Student: The target is a ribosomal protein from green plants: MKVCMLGDAQHVEEAEKMGLDYMDVEALKKMNKNKKLVKKLAKKYHAFLASETIIKKIPRLLGPGLNKAGKFPTLVTHQEFLESKVNETKSTVKFQLKKVLCMGVAVGNLSMCRGP

The starting minibinder is: DEVIKRLEEYLKSEGVLSEKRIKLVLKVFEEILKLVKKFIKEEGIDFDFDKAELFFDVGPNYVVVLIIYKGNVLSFAFEFLNDNGIEVFLQLNP

Modelled complex:
């Protein structure tokens, strides 16, 4: 299972020490919401972790790409040990819902899509 | 209710989406949020929407809503199929 840390300076340092792949805010900015780059990032890793300050910025830095892949990051606080969180993530089943809703006003779009 | 209101204000202030698309995503978000709140309550997950932090993003064809409370992360991505249809990607990371 391959995990990537989207980290602030402290978490990047911790990731380097334990040999965990990481990206800082500057690397995320370079993606510039590029759909191809974000999709490639999402495919490269099974799961993502993010620092509190970084996770707040993910929507603006990456857009919807990680959500669309079902891999939106899990939050890691500075009170948590990064190694423990990585191990927890490797063993945890995530709750995810992906749903296509056609909310057209009683027209053909509703006939094309079904959801709960 | 406050989450919906804040998203509406944000979407209108950004000026990216048409009024029709704003109405569509708000309607869909309200419906899905009701289901999510019911799920959270039934599962006993500690999530207070009145105290949660909210973060938004909008582009020509999408809306992202991020709601965070005590390390619990609830994320929505809405992608328009057209002016009358929308895909929703929902994830709850405890």
């Amino acid at each position: 299972m391959k995990v990537c840390m989207l980290g602030d300076a402290q978490h990047v340092e911790e990731a380097e020490k334990m040999g965990l792949d990481y990206m800082d805010v500057e690397a995320l900015k370079k993606m510039n919401k590029n759909k191809k780059l974000v999709k490639k990032l999402a495919k490269k890793y099974h799961a993502f972790l993010a620092s509190e300050t970084i996770i707040k910025k993910i929507p603006r830095l990456l857009g919807p790409g990680l959500n669309k892949a079902g891999k939106f990051p899990t939050l890691v606080t500075h009170q948590e040990f990064l190694e423990s969180k990585v191990n927890e993530t490797k063993s945890t089943v995530k709750f995810q819902l992906k749903k296509v809703l056609c909310m057209g006003v009683a027209v053909g779009n509703l006939s094309m899509c079904r959801g709960p | 209710d406050e989450v919906i209101k804040r998203l509406e204000e944000y979407l209108k202030s950004e000026g990216v989406l048409s009024e029709k698309r704003i109405k569509l995503v708000l309607k869909v978000f309200e419906e899905i949020l009701k289901l999510v709140k019911k799920f959270i309550k039934e599962e006993g997950i500690d999530f207070d929407f009145d105290k949660a932090e909210l973060f938004f993003d909008v582009g020509p064809n999408y809306v992202v809503v991020l709601i965070i409370y005590k390390g619990n992360v609830l994320s929505f991505a809405f992608e328009f199929l057209n002016d009358n249809g929308i895909e929703v990607f929902l994830q709850l990371n405890p």

Where do they meet?

Tutor: All structures and binding effects here are computed predictions, not measurements. The binder's fourth strand pairs with a target strand through backbone hydrogen bonds to target F95, L97, K99 and L101, while its second helix rests against target F95 and L101. Its other strands cover target P59, P64, N67 and F72, with salt bridges to nearby lysines.

Student: Is L90A good or bad for binding?

Tutor: Good, by prediction, and it becomes the incumbent, our best design so far. On the binder's fourth strand, alanine keeps leucine's backbone bond and packing with target L97. Since those contacts persist, the smaller side chain may simply fit more comfortably where the strands meet.

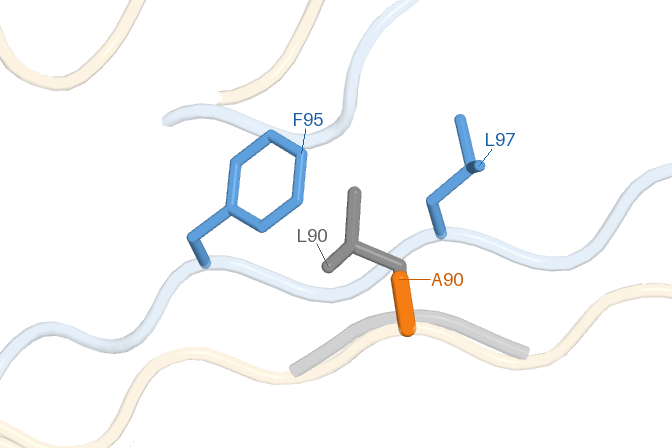
L90A near target F95 and L97, with the old side chain gray, the new one orange and target residues blue. Here and below, any dashes link polar atoms that lie close in one sampled model; some don't hold up in repeat predictions, and the text doesn't count them.

Student: How would you rate N82S+I86V?

Tutor: Neutral, the prediction says, so the incumbent stays. Binder position 82 has no lasting target contact either way, and valine at 86 makes the same backbone bond to target L101 as isoleucine.

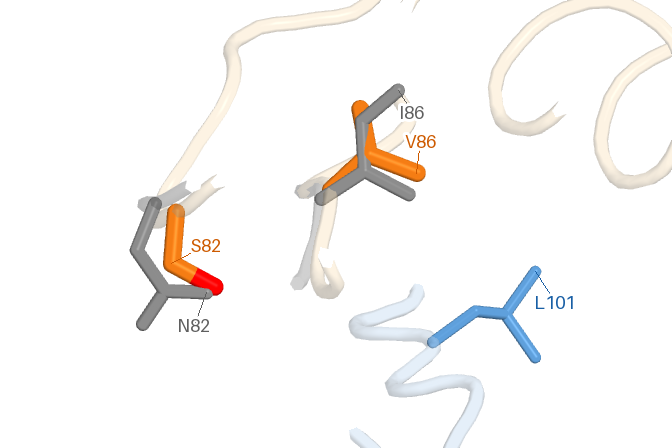
N82S+I86V, with target L101.

Student: Does F76N give a better, worse or equivalent binder?

Tutor: A far worse one in the modelling. Binder F76, on the third strand, only grazes target N67, yet the variant has no reliable bound arrangement. That contact hardly explains the loss; perhaps the ring supports the binder's own fold in a way a small polar residue cannot.

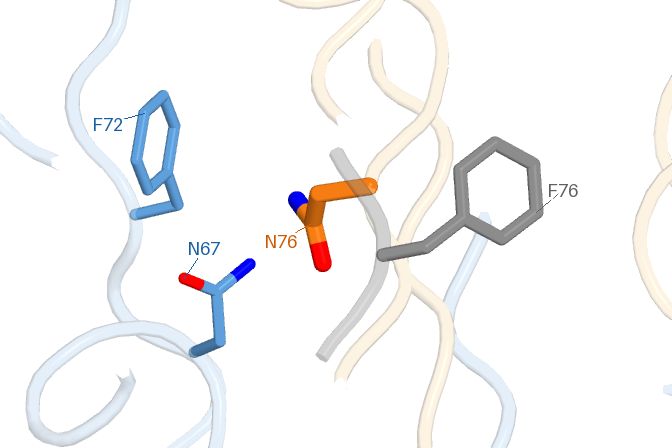
F76N laid onto the earlier design's pose, with target N67 and F72.

Student: Would F39Y+P60E+G71K mature affinity?

Tutor: Yes, predicted affinity improves, and all three mutations carry forward. Tyrosine at binder helix position 39 preserves the packing against target F95, while loop position 60 still makes no steady contact. In another loop, G71 only brushed target L75, whereas lysine reaches target T77 and forms a salt bridge with target E80, despite the like charge of target K85 nearby. That bridge may help, but no mutation is tested alone.

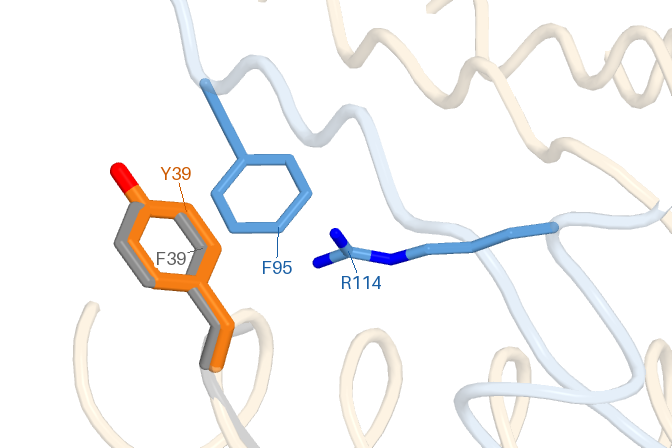
F39Y, with target F95 and R114.

Student: Is I86K+Q91Y good or bad?

Tutor: Very bad for predicted binding. Binder position 86 loses its backbone bond to target L101. Q91 bonded to the backbone of target F72 and lay against target F72 and Q96; tyrosine instead meets target N67 and K68. The binder shifts, losing helix contacts with target F95, L97 and M103. Either mutation could be responsible.

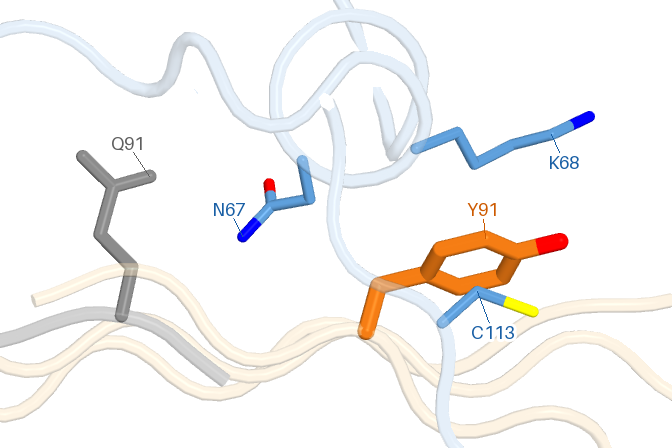
Q91Y with the old binder laid onto the new pose, showing target N67, K68 and C113.

Student: How does A90I rate?

Tutor: Harmful, as computed. The backbone bond to target L97 disappears, isoleucine merely skims target V100 and M103, and the displaced binder loses helix packing. Leucine held that bond in the starting design, so isoleucine's branching close to the backbone may matter along with its size.

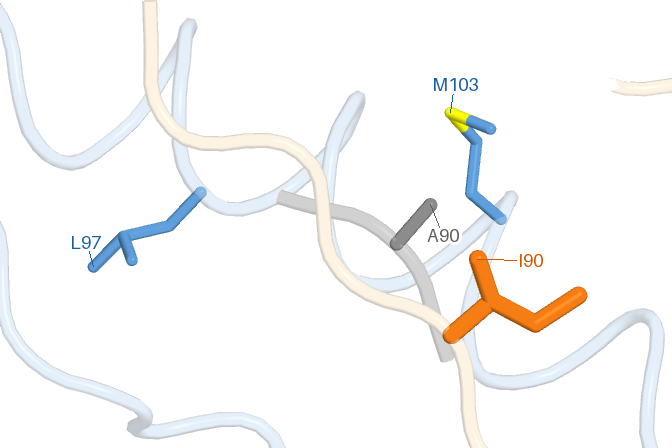
A90I, with target L97 and M103.

Student: Is V36I+L66P better, worse or equivalent?

Tutor: Worse, by prediction. Binder helix position 36 still touches target F95, and position 66 still touches target P59 and F72, so the contacts offer no explanation. Proline lacks a backbone amide hydrogen and may disturb the binder's second strand, though V36I could also contribute.

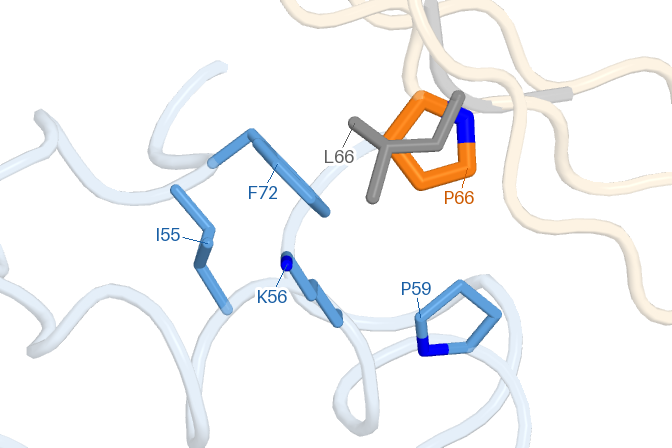
L66P, with target I55, K56, P59 and F72.

Student: Would G85E+A90I count as affinity-maturing?

Tutor: No, it erodes predicted affinity. Binder position 85 gives up a faint contact with target L101, and position 90 loses its bond to target L97. The binder moves, and its helix leaves target F95 and M103. This resembles A90I alone, with no evident rescue by glutamate.

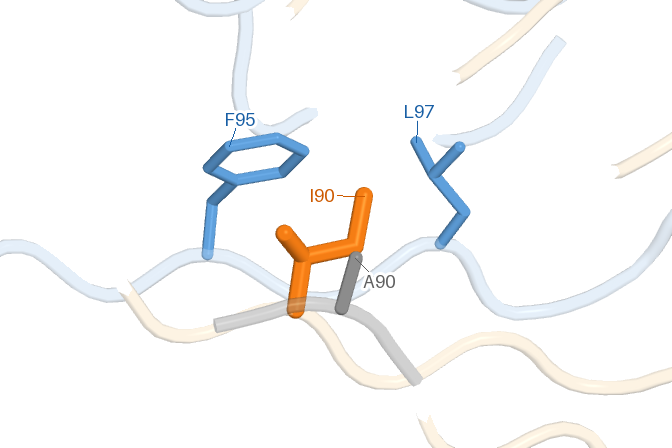
A90I, with target F95 and L97.

Student: Good or bad for binding: L24F+Q91H+L92F?

Tutor: Bad, in the modelling. Binder F24 adds a helix contact with target C102, and F92 retains leucine's contacts with target F95. Histidine at 91 packs where glutamine did but lacks its hydrogen bond to the backbone of target F72. Binder N93 also trades bonds to target F72 and P73 for one to target T74. Weaker anchoring on that loop is a plausible cause.

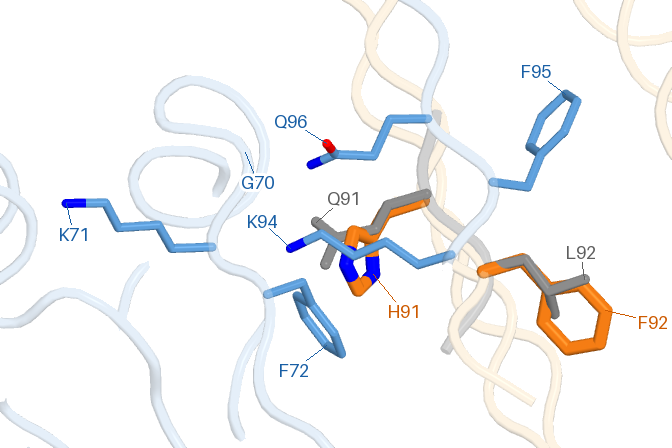
Q91H+L92F, with target G70 to F72 and K94 to Q96.

Student: What is your rating of L24A?

Tutor: Most likely neutral for predicted binding, so it is not kept. Alanine still reaches target M103 from the binder's second helix, and binder N84 and E87 gain packing with target M103 and K98 respectively. Leucine's bulk seems dispensable here.

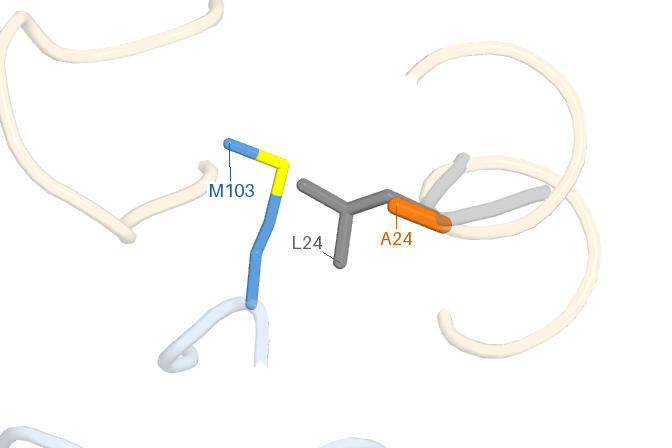
L24A, with target M103.

Student: Does V88S come out better, worse or equivalent?

Tutor: Equivalent, as modelled, and the incumbent stands. Both residues bond to target K99 through the fourth strand's backbone, which may be why a small polar side chain serves as well as a hydrophobic one.

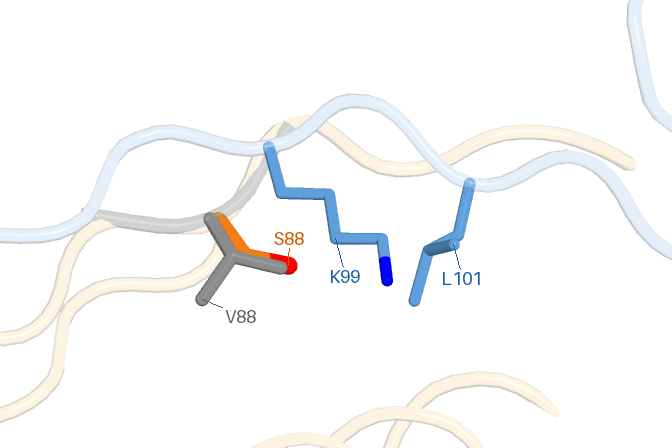
V88S, with target K99 and L101.

Student: Does F55Q+A90W mature affinity?

Tutor: No, computed affinity falls. On the binder's first strand, glutamine keeps the contact with target K56 and adds a hydrogen bond to target R60. Tryptophan at 90, however, loses the bond to target L97 and lies against target C102 and C113, as the binder shifts and sheds helix contacts. Crowding at 90 is the likelier cause, though it is not isolated.

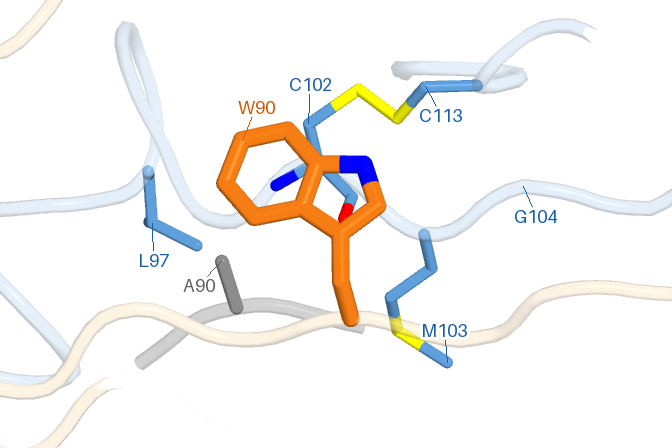
A90W, with target L97, C102, M103 and C113.

Student: Is V88L+L92F good or bad?

Tutor: Neither, by prediction, so the incumbent remains. Binder position 88 keeps its backbone bond to target K99. Phenylalanine at 92 holds on to target F95 and adds packing and a backbone bond with target K94, but binder V36 loses touch with target F95. The gains and losses may cancel.

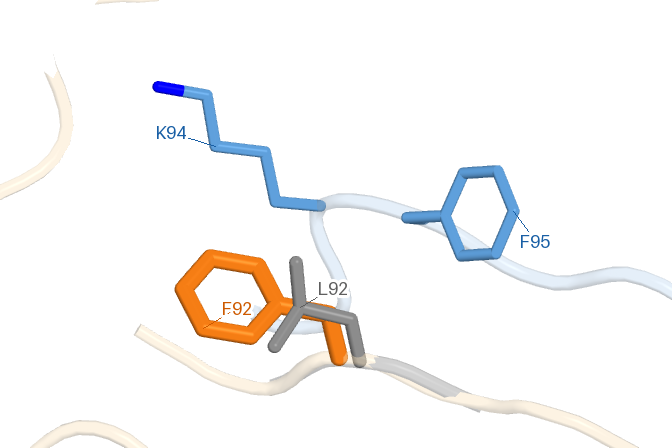
L92F, with target K94 and F95.

Student: How would you rate Y39W+Y62M+L92E?

Tutor: Very harmful, the prediction says. Binder positions 39 and 92 keep their contacts with target F95, while methionine at 62, on the second strand, replaces tyrosine's hydrogen bond to target K33 with simple packing. Putting charged glutamate against the hydrophobic ring of target F95 may be costly, but the lost bond or the larger tryptophan could matter too.

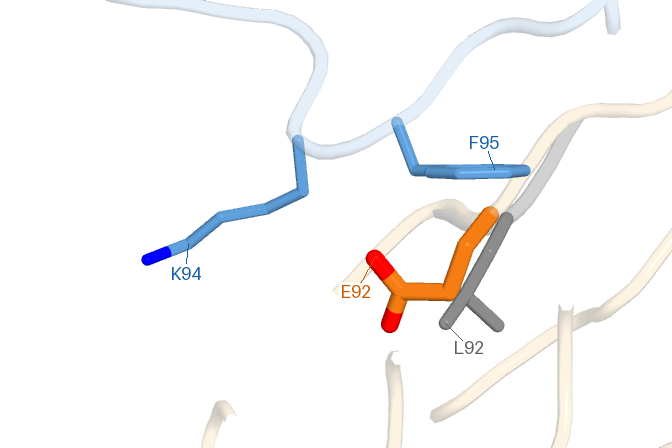
L92E, with target K94 and F95.

Student: Evaluate L66F+A90K+Q91L: better, worse or equivalent?

Tutor: Far worse, as computed. No dependable complex emerges, so the new contacts are unknown. The variant enlarges the binder residue facing target P59 and F72, puts a long charged chain at the position paired with target L97, and removes the amide that bonded to target F72. Any of these could hurt.

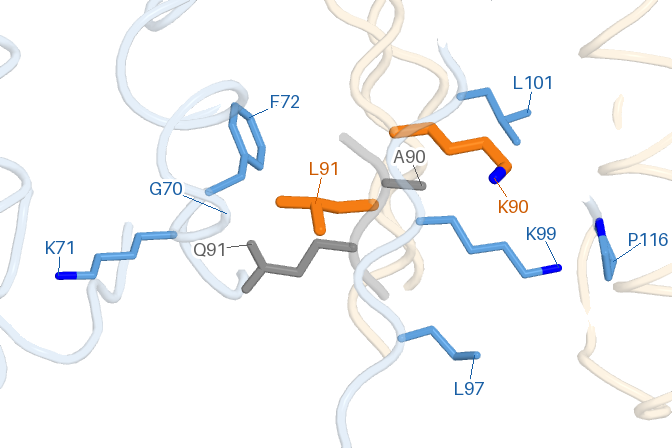
A90K+Q91L, with target residues including F72, L97, K99 and L101.

Student: Would I86V+P94N be affinity-maturing?

Tutor: Yes, it raises predicted affinity and becomes the incumbent. Valine preserves the backbone bond to target L101. The binder's terminal proline had no stable contact, whereas asparagine bonds through its backbone to target K85 and T92. Binder N93 gains contacts with target T74 and V93, although binder K71 and L92 lose some packing. I86V changed little alongside N82S, so replacing proline probably helps, perhaps by extending the backbone pairing.

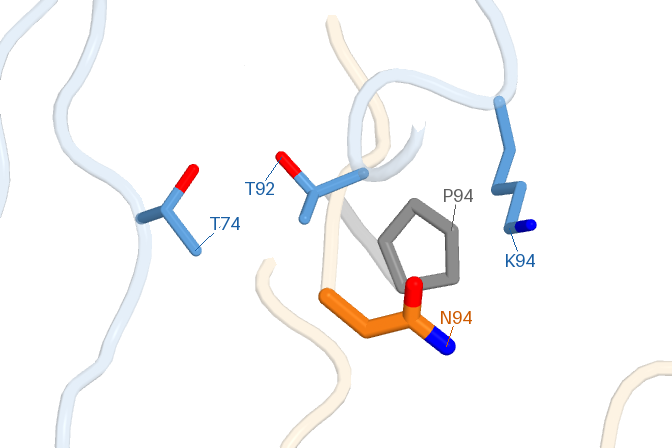
P94N, with target T74, T92 and K94.

Student: Is S75V+E79K+Q91S good or bad?

Tutor: Very bad, in the modelling. On the binder's third strand, valine cannot make serine's hydrogen bond to target N67, and lysine at 79 turns a salt bridge with target K68 into a meeting of positive charges. Serine at 91 bonds to target N67 but gives up target F72. Each loss could contribute.

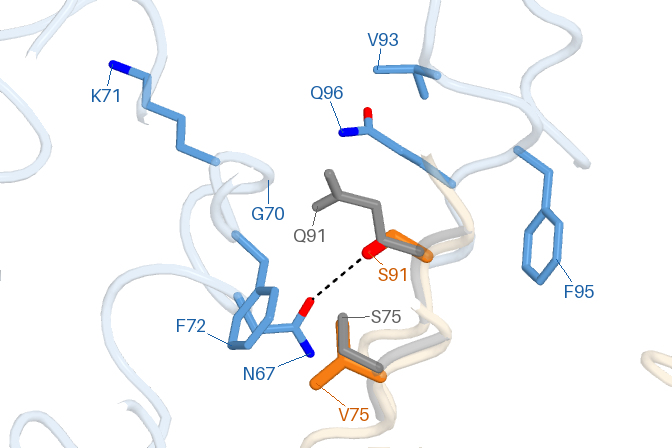
S75V+Q91S, with target residues including N67, F72 and Q96.

Student: How does F89T+A90F rate?

Tutor: Strongly harmful to predicted binding. Binder F89 lay against target N67, K68 and K98; threonine scarcely reaches the first two. Phenylalanine at 90 loses the bond to target L97 and meets target F95 and L110, while the binder shifts and loses helix contacts. Both lost packing at 89 and crowding at 90 are plausible causes.

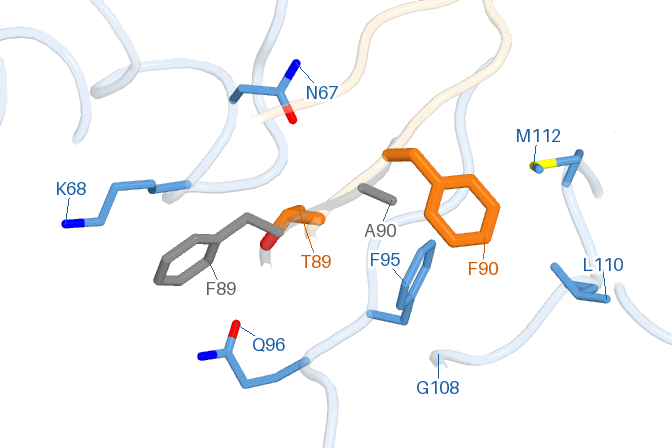
F89T+A90F, with target residues including N67, K68, F95 and L110.

Student: Which design is best overall?

Tutor: The one carrying F39Y+P60E+G71K+I86V+L90A+P94N. It is predicted to bind far better than the start, with a confidently modelled interface: DEVIKRLEEYLKSEGVLSEKRIKLVLKVFEEILKLVKKYIKEEGIDFDFDKAELFFDVGENYVVVLIIYKKNVLSFAFEFLNDNGVEVFAQLNN

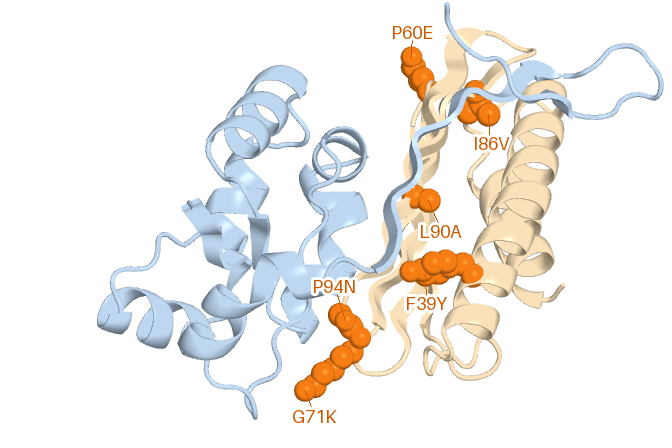
The final complex, with the target pale blue, the binder pale orange and side chains that differ from the start as orange spheres.

Student: What does this target want from a binder?

Tutor: The predictions favor a strand whose backbone, at binder positions 86, 88, 90, 92 and 94, pairs along the target from L101 to T92. The clearest side-chain preference is alanine at 90. Position 88 tolerates valine, serine or leucine, 86 accepts valine or isoleucine, and 94 appears better as asparagine than proline.

Around that strand, the favored design sets hydrophobic V28, I32, V36 and Y39 against target L101 and F95, and keeps aromatic F76 and F89. Binder Q91 and N93 hydrogen-bond to the target loop around F72, S75 to target N67, and Y62 to target K33. Binder E79 and K71 complement the charges of target K68 and E80. Most of these roles are inferred from contacts or combined mutations.

The predictions argue against bulk at binder position 90 and asparagine at 76. Less certainly, they also disfavor replacing Q91, proline at 66, a charge at 86 or 92, and a positive residue facing target K68.